# Pairing a minibinder with a strand of an acyl-CoA thioesterase

A phenylalanine sits at the end of an accessible β-strand in the acyl-CoA thioesterase from Alicyclobacillus, and a 71-residue minibinder was modelled against that ring and the strand leading to it. All structures and outcomes described here are computational predictions, untested by experiment.

Target sequence: MDNYRFHHELRVRFSEVDGQGIVFNAHYLSYLDIAFAEYLRRELQLSSGMPRTVLAKSTLQFRQPAKFDDVLQIWVRTHRIGTSSMTVSFLITREDEVLFEAEHIYVYVNEDGQPQPVPELWRQTIEAYEQGR

Starting binder sequence: MIKLKIRENGRPMLVAESKKYNYYVEAVGPNKFMLTQLEKPEKQPKAAHVRFSNNLEKILKVLEEFIKETE

Predicted starting complex, target first:
């Protein structure tokens, strides 16, 4: 977690662990979306609700499974901001153990789902934050 | 080989595989499609890649590229 300043914490509920894993990947993606929303809203105060971004691409690495009643820390940092895109890195840890890694490419969009430039306020705030400012 | 599976509730899912990966194409909302490339074995995958688009033809082209690149 050396490169991460922010994490969101949650507890794995029984309904999220269904033995055959049919919805397993969706649970991790949901955890990441929640953490990203909290990163923008709570930590950076750039959004008051659902962020106007869509997930375009995700790369996932599964190291160890999360289990019922685990307390997970979902670490979030922004790696890069393009014109309309944001590359956001995630770690999920249980205590000091890394269970899962991901990189999401989000695209900033208007109400019709069309790509729009990332707002200058977002760019400046996020870049300063990730540089320790 | 790409196979079409139709679930009991009428929702279609395209399924394909290569030596190392299973692939799934699903509709996940109005005019929104998801391609998943999941490293085998499905129960304990090491890695996955996911792509979203509102254009099914584009998703299918990406699927073909993924299969070709990982054969």
């Amino acid at each position: 977690m050396d490169n991460y300043r922010f994490h969101h914490e949650l507890r794995v509920r029984f309904s999220e662990v269904d033995g055959q894993g049919i919805v397993f990947n969706a649970h991790y993606l949901s955890y990441l979306d929640i953490a990203f929303a909290e990163y923008l809203r709570r930590e950076l105060q750039l959004s008051s609700g659902m962020p106007r971004t869509v997930l375009a691409k995700s790369t996932l690495q599964f190291r160890q499974p999360a289990k019922f009643d685990d307390v997970l820390q979902i670490w979030v940092r922004t790696h890069r901001i393009g014109t309309s895109s944001m590359t956001v890195s995630f770690l999920i840890t249980r205590e000091d153990e890394v269970l899962f890694e991901a990189e999401h490419i989000y695209v900033y969009v208007n109400e019709d789902g069309q790509p729009q430039p990332v707002p200058e306020l977002w760019r400046q705030t996020i870049e300063a934050y990730e540089q320790g400012r | 080989m790409i196979k079409l599976k139709i679930r009991e509730n009428g929702r279609p899912m395209l399924v394909a595989e290569s030596k190392k990966y299973n692939y799934y194409v699903e509709a996940v909302g109005p005019n929104k499609f998801m391609l998943t490339q999941l490293e085998k074995p499905e129960k304990q995958p090491k890695a996955a890649h996911v792509r979203f688009s509102n254009n099914l033809e584009k998703i299918l082209k990406v699927l073909e590229e993924f299969i070709k690149e990982t054969e």

The binder's fifth strand ran alongside the target's, with backbone hydrogen bonds joining binder Ala48, Val50 and Phe52 to target Leu60, Ser58 and Ala56, respectively. In the preceding binder loop, Pro45 and Lys46 met the phenylalanine, target Phe62. Each variant was made from, and compared with, the best design up to that point, called the baseline.

## The paired strand and the loop leading into it

A47R placed a long, charged side chain in the binder's fifth strand, where Ala47 had only brushed target Leu60, Gln61 and Phe62. Once it was introduced, the predicted interaction persisted essentially unaltered. Arginine grazed the same residues, which suggested that its extra length found no useful partner. The starting design remained the baseline.

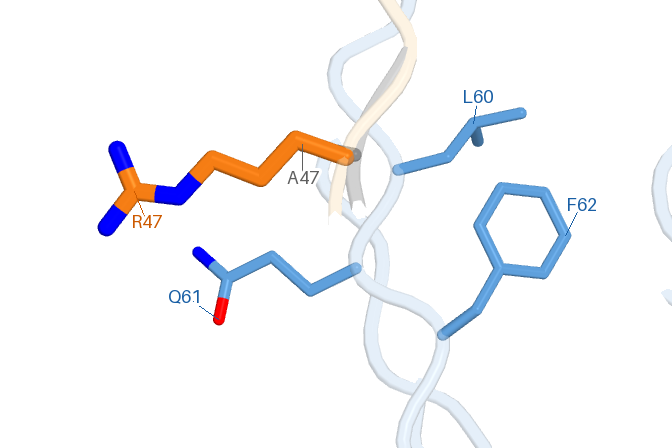
A47R is shown with the old side chain in gray, the new one in orange, and target Leu60, Gln61 and Phe62 in blue. The close-ups each come from a single predicted structure, whose polar contacts are dashed; the description keeps to bonds found in a majority of the models.

A48L enlarged binder Ala48, which had rested against target Leu60 and Phe62 while bonding to the Leu60 backbone. The expected effect on affinity was strongly detrimental. The binder could no longer be placed reliably, and the mutation was dropped. Paired backbones hold side chains at a fairly fixed distance from their neighbors, so leucine may have had too little room.

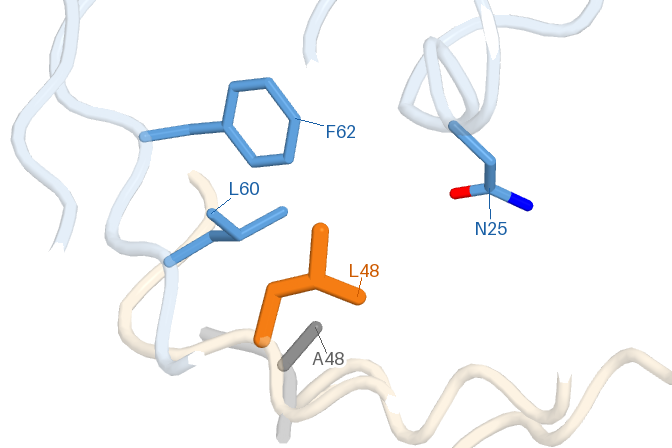
A48L is shown beside target Asn25, Leu60 and Phe62.

K46L+F52L changed both ends of the pairing. Binder Lys46 had formed a backbone hydrogen bond with target Phe62, and binder Phe52 had lain against target Leu55 and Ala56. Predicted binding deteriorated sharply, leaving no dependable model of the complex. Losing the broad aromatic surface was one possible cause, but neither mutation was tried alone, and neither was kept.

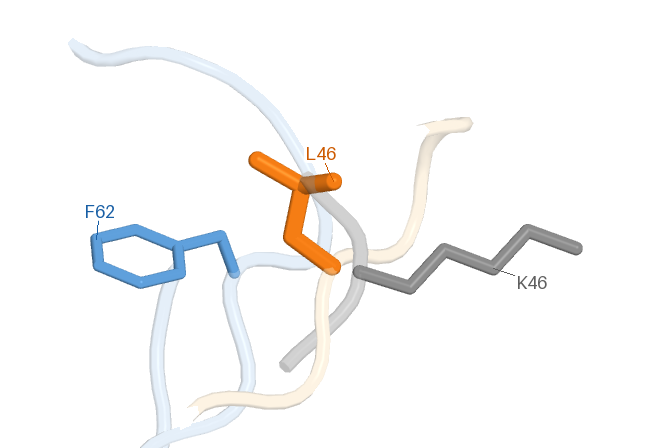
K46L is shown next to target Phe62.

A48I put a β-branched side chain where the binder's alanine had met target Leu60 and Phe62. It was predicted to strongly disfavor complex formation, and no clear binding arrangement emerged. Isoleucine usually suits strands, so the likelier difficulty was fitting its bulk against the target. Alanine stayed.

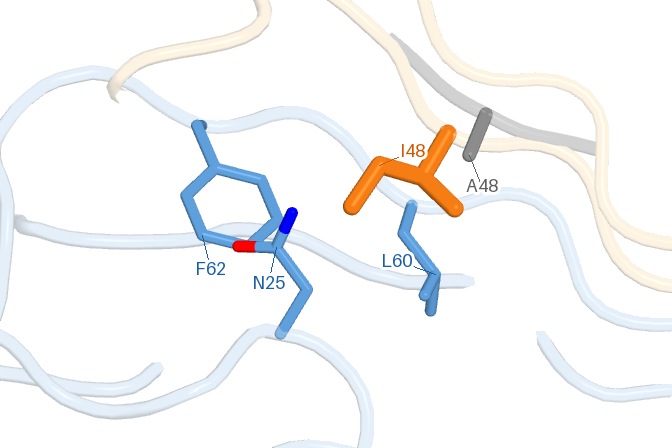
A48I is shown with target Asn25, Leu60 and Phe62.

K43P+F52K replaced binder Lys43, a loop residue that had skimmed target Gln20, and the Phe52 ring beside target Leu55 and Ala56. With both introduced, the modelled interaction weakened greatly, and the pair was discarded. The binder's position became uncertain. A charge beside nonpolar target residues could have been costly, as could a proline restricting the loop.

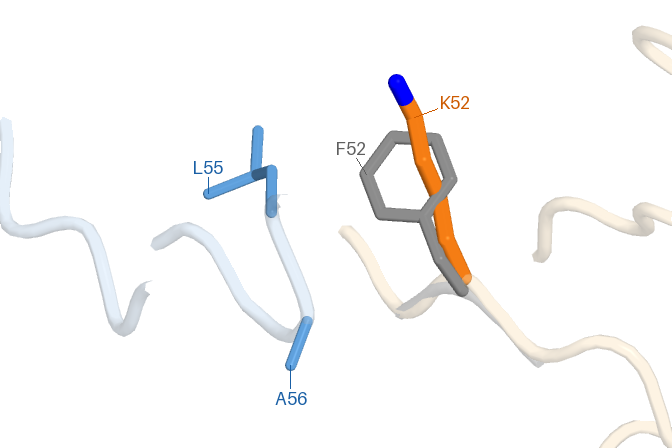
F52K is shown near target Leu55 and Ala56, with the variant superimposed on the baseline's pose.

R51T+F52Y removed binder Arg51, which had pressed against the similarly charged target Lys57, and added a hydroxyl to the ring contacting target Leu55 and Ala56. The computed effect on affinity was detrimental, and the baseline stood. No trustworthy contacts could be read. Any relief of charge repulsion may have been outweighed by lost arginine packing or an awkwardly placed hydroxyl.

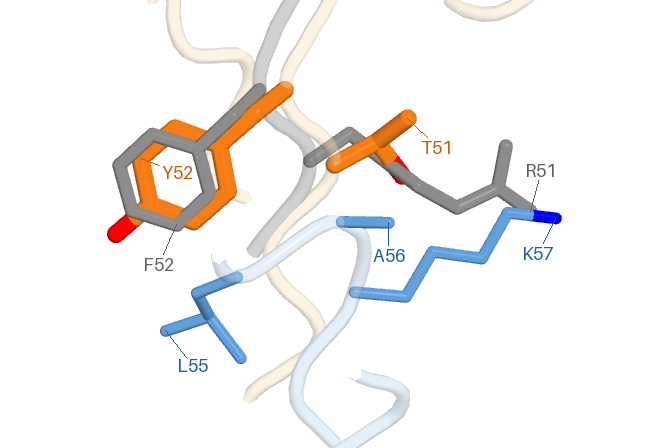
R51T+F52Y is shown alongside target Leu55, Ala56 and Lys57.

L38H+F52Y combined the same tyrosine with a mutation in the binder's fourth strand, where Leu38 had lightly touched target Asn25. Predicted binding deteriorated severely, without a well-defined complex, and the variant was set aside. Two unfavorable variants now shared Tyr52, which cast suspicion on it without isolating it. Histidine might also have disturbed the binder's own packing.

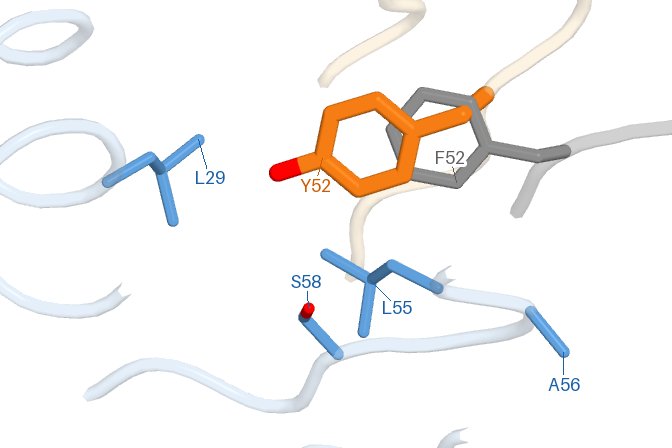
F52Y is shown among target Leu29, Leu55, Ala56 and Ser58.

## The two faces of the shared sheet

Side chains alternate between the faces of a strand, so binder positions 49 and 51 pointed away from 48, 50 and 52. H49Y+R51E changed His49, which had leaned on target Thr59, and Arg51, beside target Lys57. The pair was predicted to favor complex formation and became the baseline.

Tyr49 contacted both target Lys57 and Thr59, while Glu51 stayed against Lys57 without the clash of like charges. Removing that repulsion and offering a broader ring were both plausible contributors, although their shares could not be separated. The model showed no salt bridge from the glutamate.

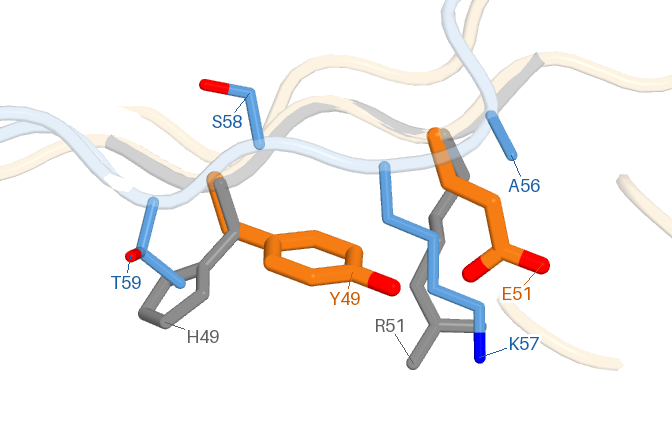
H49Y+R51E is shown opposite target Ala56, Lys57, Ser58 and Thr59.

A48F brought an aromatic ring to the other face, where binder Ala48 in the new baseline bonded to and nestled against target Leu60. Once it was introduced, the predicted interaction weakened drastically. The complex had no reliable geometry, plausibly from the same crowding suspected for leucine and isoleucine, and the mutation was not retained.

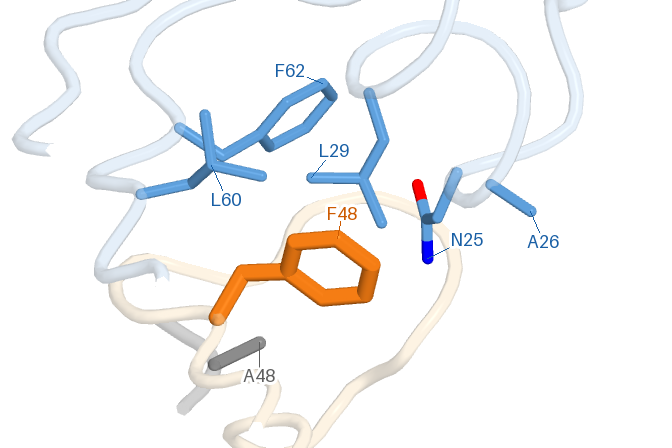
A48F is shown with target Asn25, Ala26, Leu29, Leu60 and Phe62.

A48S added only a hydroxyl to that same methyl group beside target Leu60. The expected effect on affinity was strongly detrimental, and alanine again stayed. Without a convincing placement, contacts could not explain the result, but size alone now seemed insufficient. A hydroxyl in nonpolar surroundings gives up water and may find no replacement partner, so the position probably needed to be both small and nonpolar.

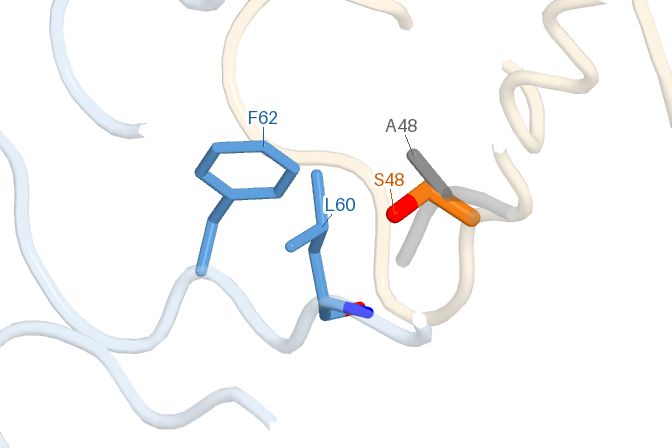
A48S is shown beside target Leu60 and Phe62, with the variant overlaid on the baseline's pose.

K43L+V50P altered binder Lys43, by now without a persistent target contact, and Val50, whose backbone had paired with target Ser58. Modelled binding deteriorated steeply, no credible arrangement remained, and both mutations were dropped. Proline lacks the amide hydrogen used in strand pairing and tends to distort strands. That made it the stronger suspect, though its effect was not isolated.

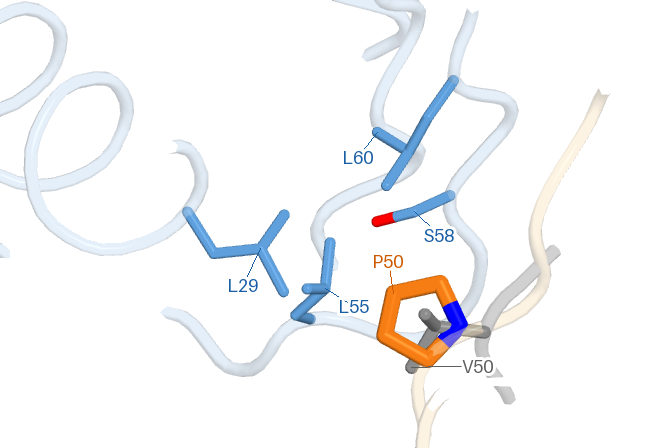
V50P is shown near target Leu29, Leu55, Ser58 and Leu60.

## The flanks of the interface

K32R+Q44M changed Lys32 in the binder's fourth strand, which had made no lasting target contact, and loop residue Gln44, which had grazed target Ile22. The combination was expected to favor complex formation, and both mutations joined the baseline. Arg32 formed a hydrogen bond to the backbone of target Leu55, whereas Met44 had no consistent contact. Arginine's reach and hydrogen-bond donors offered the more visible explanation, but a contribution from methionine could not be excluded.

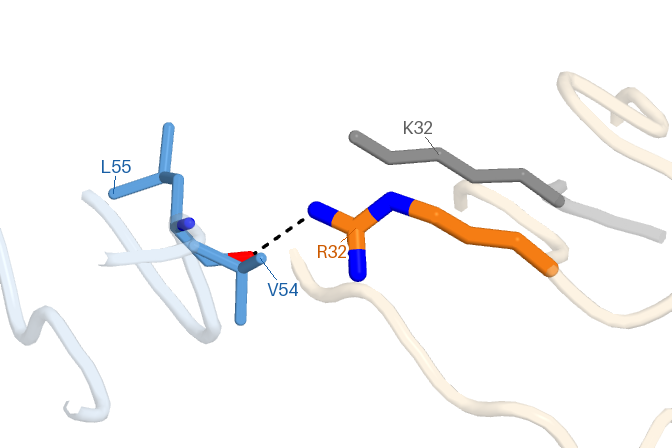
K32R is shown with target Val54 and Leu55.

## The middle of the paired strand

A48V added two methyl groups to binder Ala48, still seated against target Leu60. Once it was introduced, the computed interaction weakened greatly, and the baseline was unchanged. Valine preserved the backbone bond and touched both target Leu60 and Phe62, but binder Pro45 lost its contact with Phe62. The larger side chain may have displaced the loop, illustrating how a contact gained at the mutated residue can cost one elsewhere.

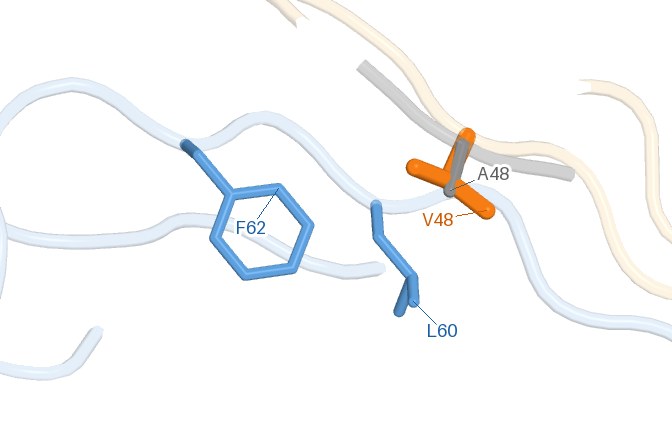
A48V is shown against target Leu60 and Phe62.

V50L lengthened binder Val50, which had engaged the target through its backbone bond with Ser58. The predicted effect on affinity was beneficial, and the mutation was carried forward. Leu50 kept that bond and also settled against target Ser58 and the helix residue Leu29. Because this was a single mutation, the gain could be assigned to leucine, which probably filled nonpolar space beyond valine's reach.

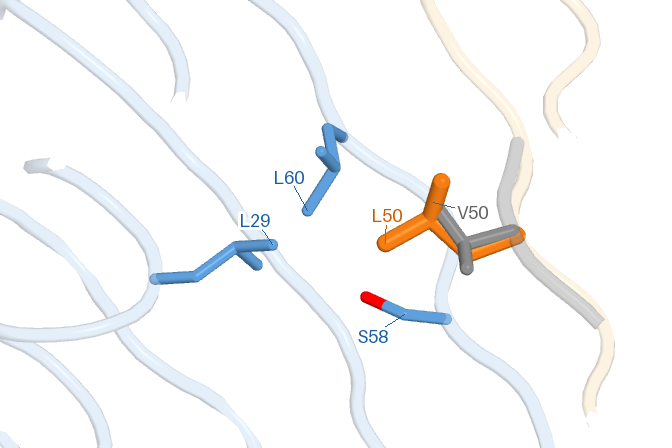
V50L is shown with target Leu29, Ser58 and Leu60.

## Opposite target Lys57 and Thr59

Y49N replaced binder Tyr49, which in this baseline lay against target Thr59, with a small amide. Predicted binding deteriorated, so tyrosine was kept. Asn49 made a hydrogen bond to Thr59, but this apparently did not repay the lost ring contact. Water competes for such bonds, and asparagine is also less suited to strands.

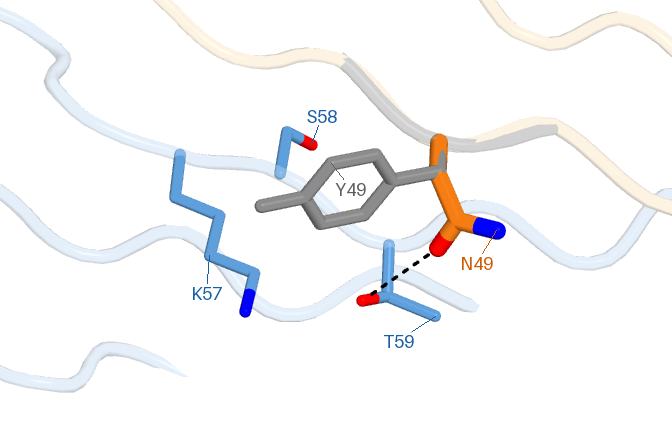
Y49N is shown across from target Lys57, Ser58 and Thr59.

Y49D+N55S exchanged the ring on target Thr59 for a short acid and altered binder Asn55, a loop residue with no regular target contact. The pair was predicted to strongly disfavor complex formation and was discarded. The binding geometry was unresolved. Loss of the ring and aspartate's low strand preference would fit the asparagine result, although Ser55 may have contributed.

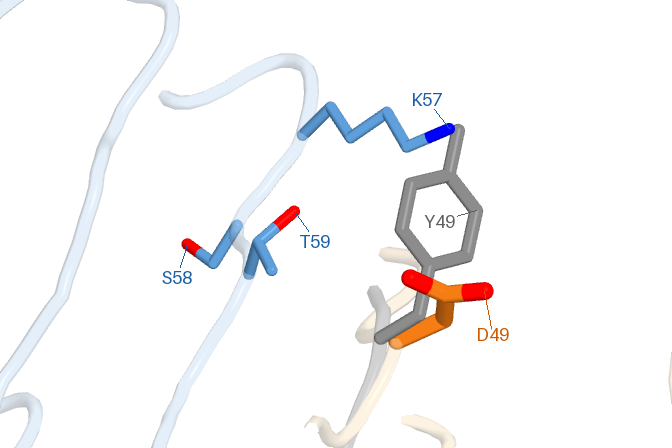
Y49D is shown facing target Lys57, Ser58 and Thr59.

Y49I+E51D changed binder Tyr49 and Glu51, which had rested on target Thr59 and Lys57, respectively. With both introduced, the modelled interaction weakened severely, and neither was kept. The binder could not be positioned with confidence. Isoleucine suits strands and aspartate preserved the charge, so side-chain shape or reach may have mattered, as may aspartate's poor fit in a strand.

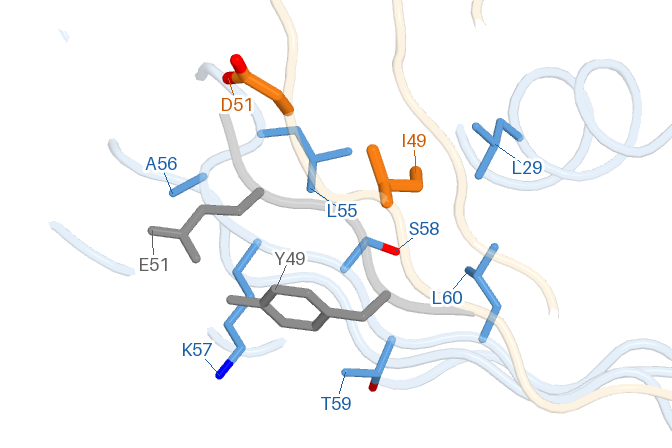
Y49I+E51D is shown with target Leu29 and the strand from Leu55 to Leu60.

## What the target strand and its surroundings want

The best design overall carried K32R+Q44M+H49Y+V50L+R51E. Its predicted binding was far better than that of the starting design, and its interface was modelled with confidence.

Final binder sequence: MIKLKIRENGRPMLVAESKKYNYYVEAVGPNRFMLTQLEKPEKMPKAAYLEFSNNLEKILKVLEEFIKETE

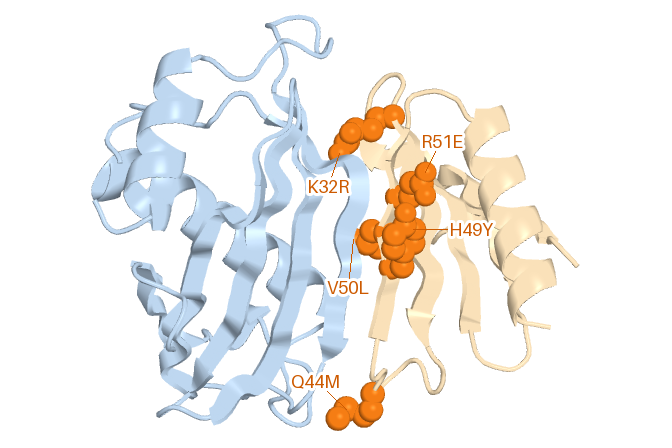
The whole final complex is shown with the target in pale blue, the binder in pale orange, and side chains that differ from the start as orange spheres.

The predictions favored an unbroken backbone pairing from binder positions 46, 48, 50 and 52 to target Phe62, Leu60, Ser58 and Ala56, with binder Pro45 seated against target Asn25 and Phe62. On one face, they favored alanine at binder position 48, where every larger or more polar replacement fared far worse, and leucine at 50 to reach target Leu29. Phenylalanine remained the preferred residue at 52, against target Leu55 and Ala56, although it was never changed alone.

On the other face, they favored an aromatic ring at binder position 49 over target Thr59 and glutamate at 51 beside target Lys57. At the flank, they favored arginine at 32, reaching the target Leu55 backbone. Support for both charged residues came only from paired mutations. The same predictions argued against proline within the paired strand, short polar residues at 49, a positive charge facing target Lys57, and added bulk that might move the binder's loop off target Phe62.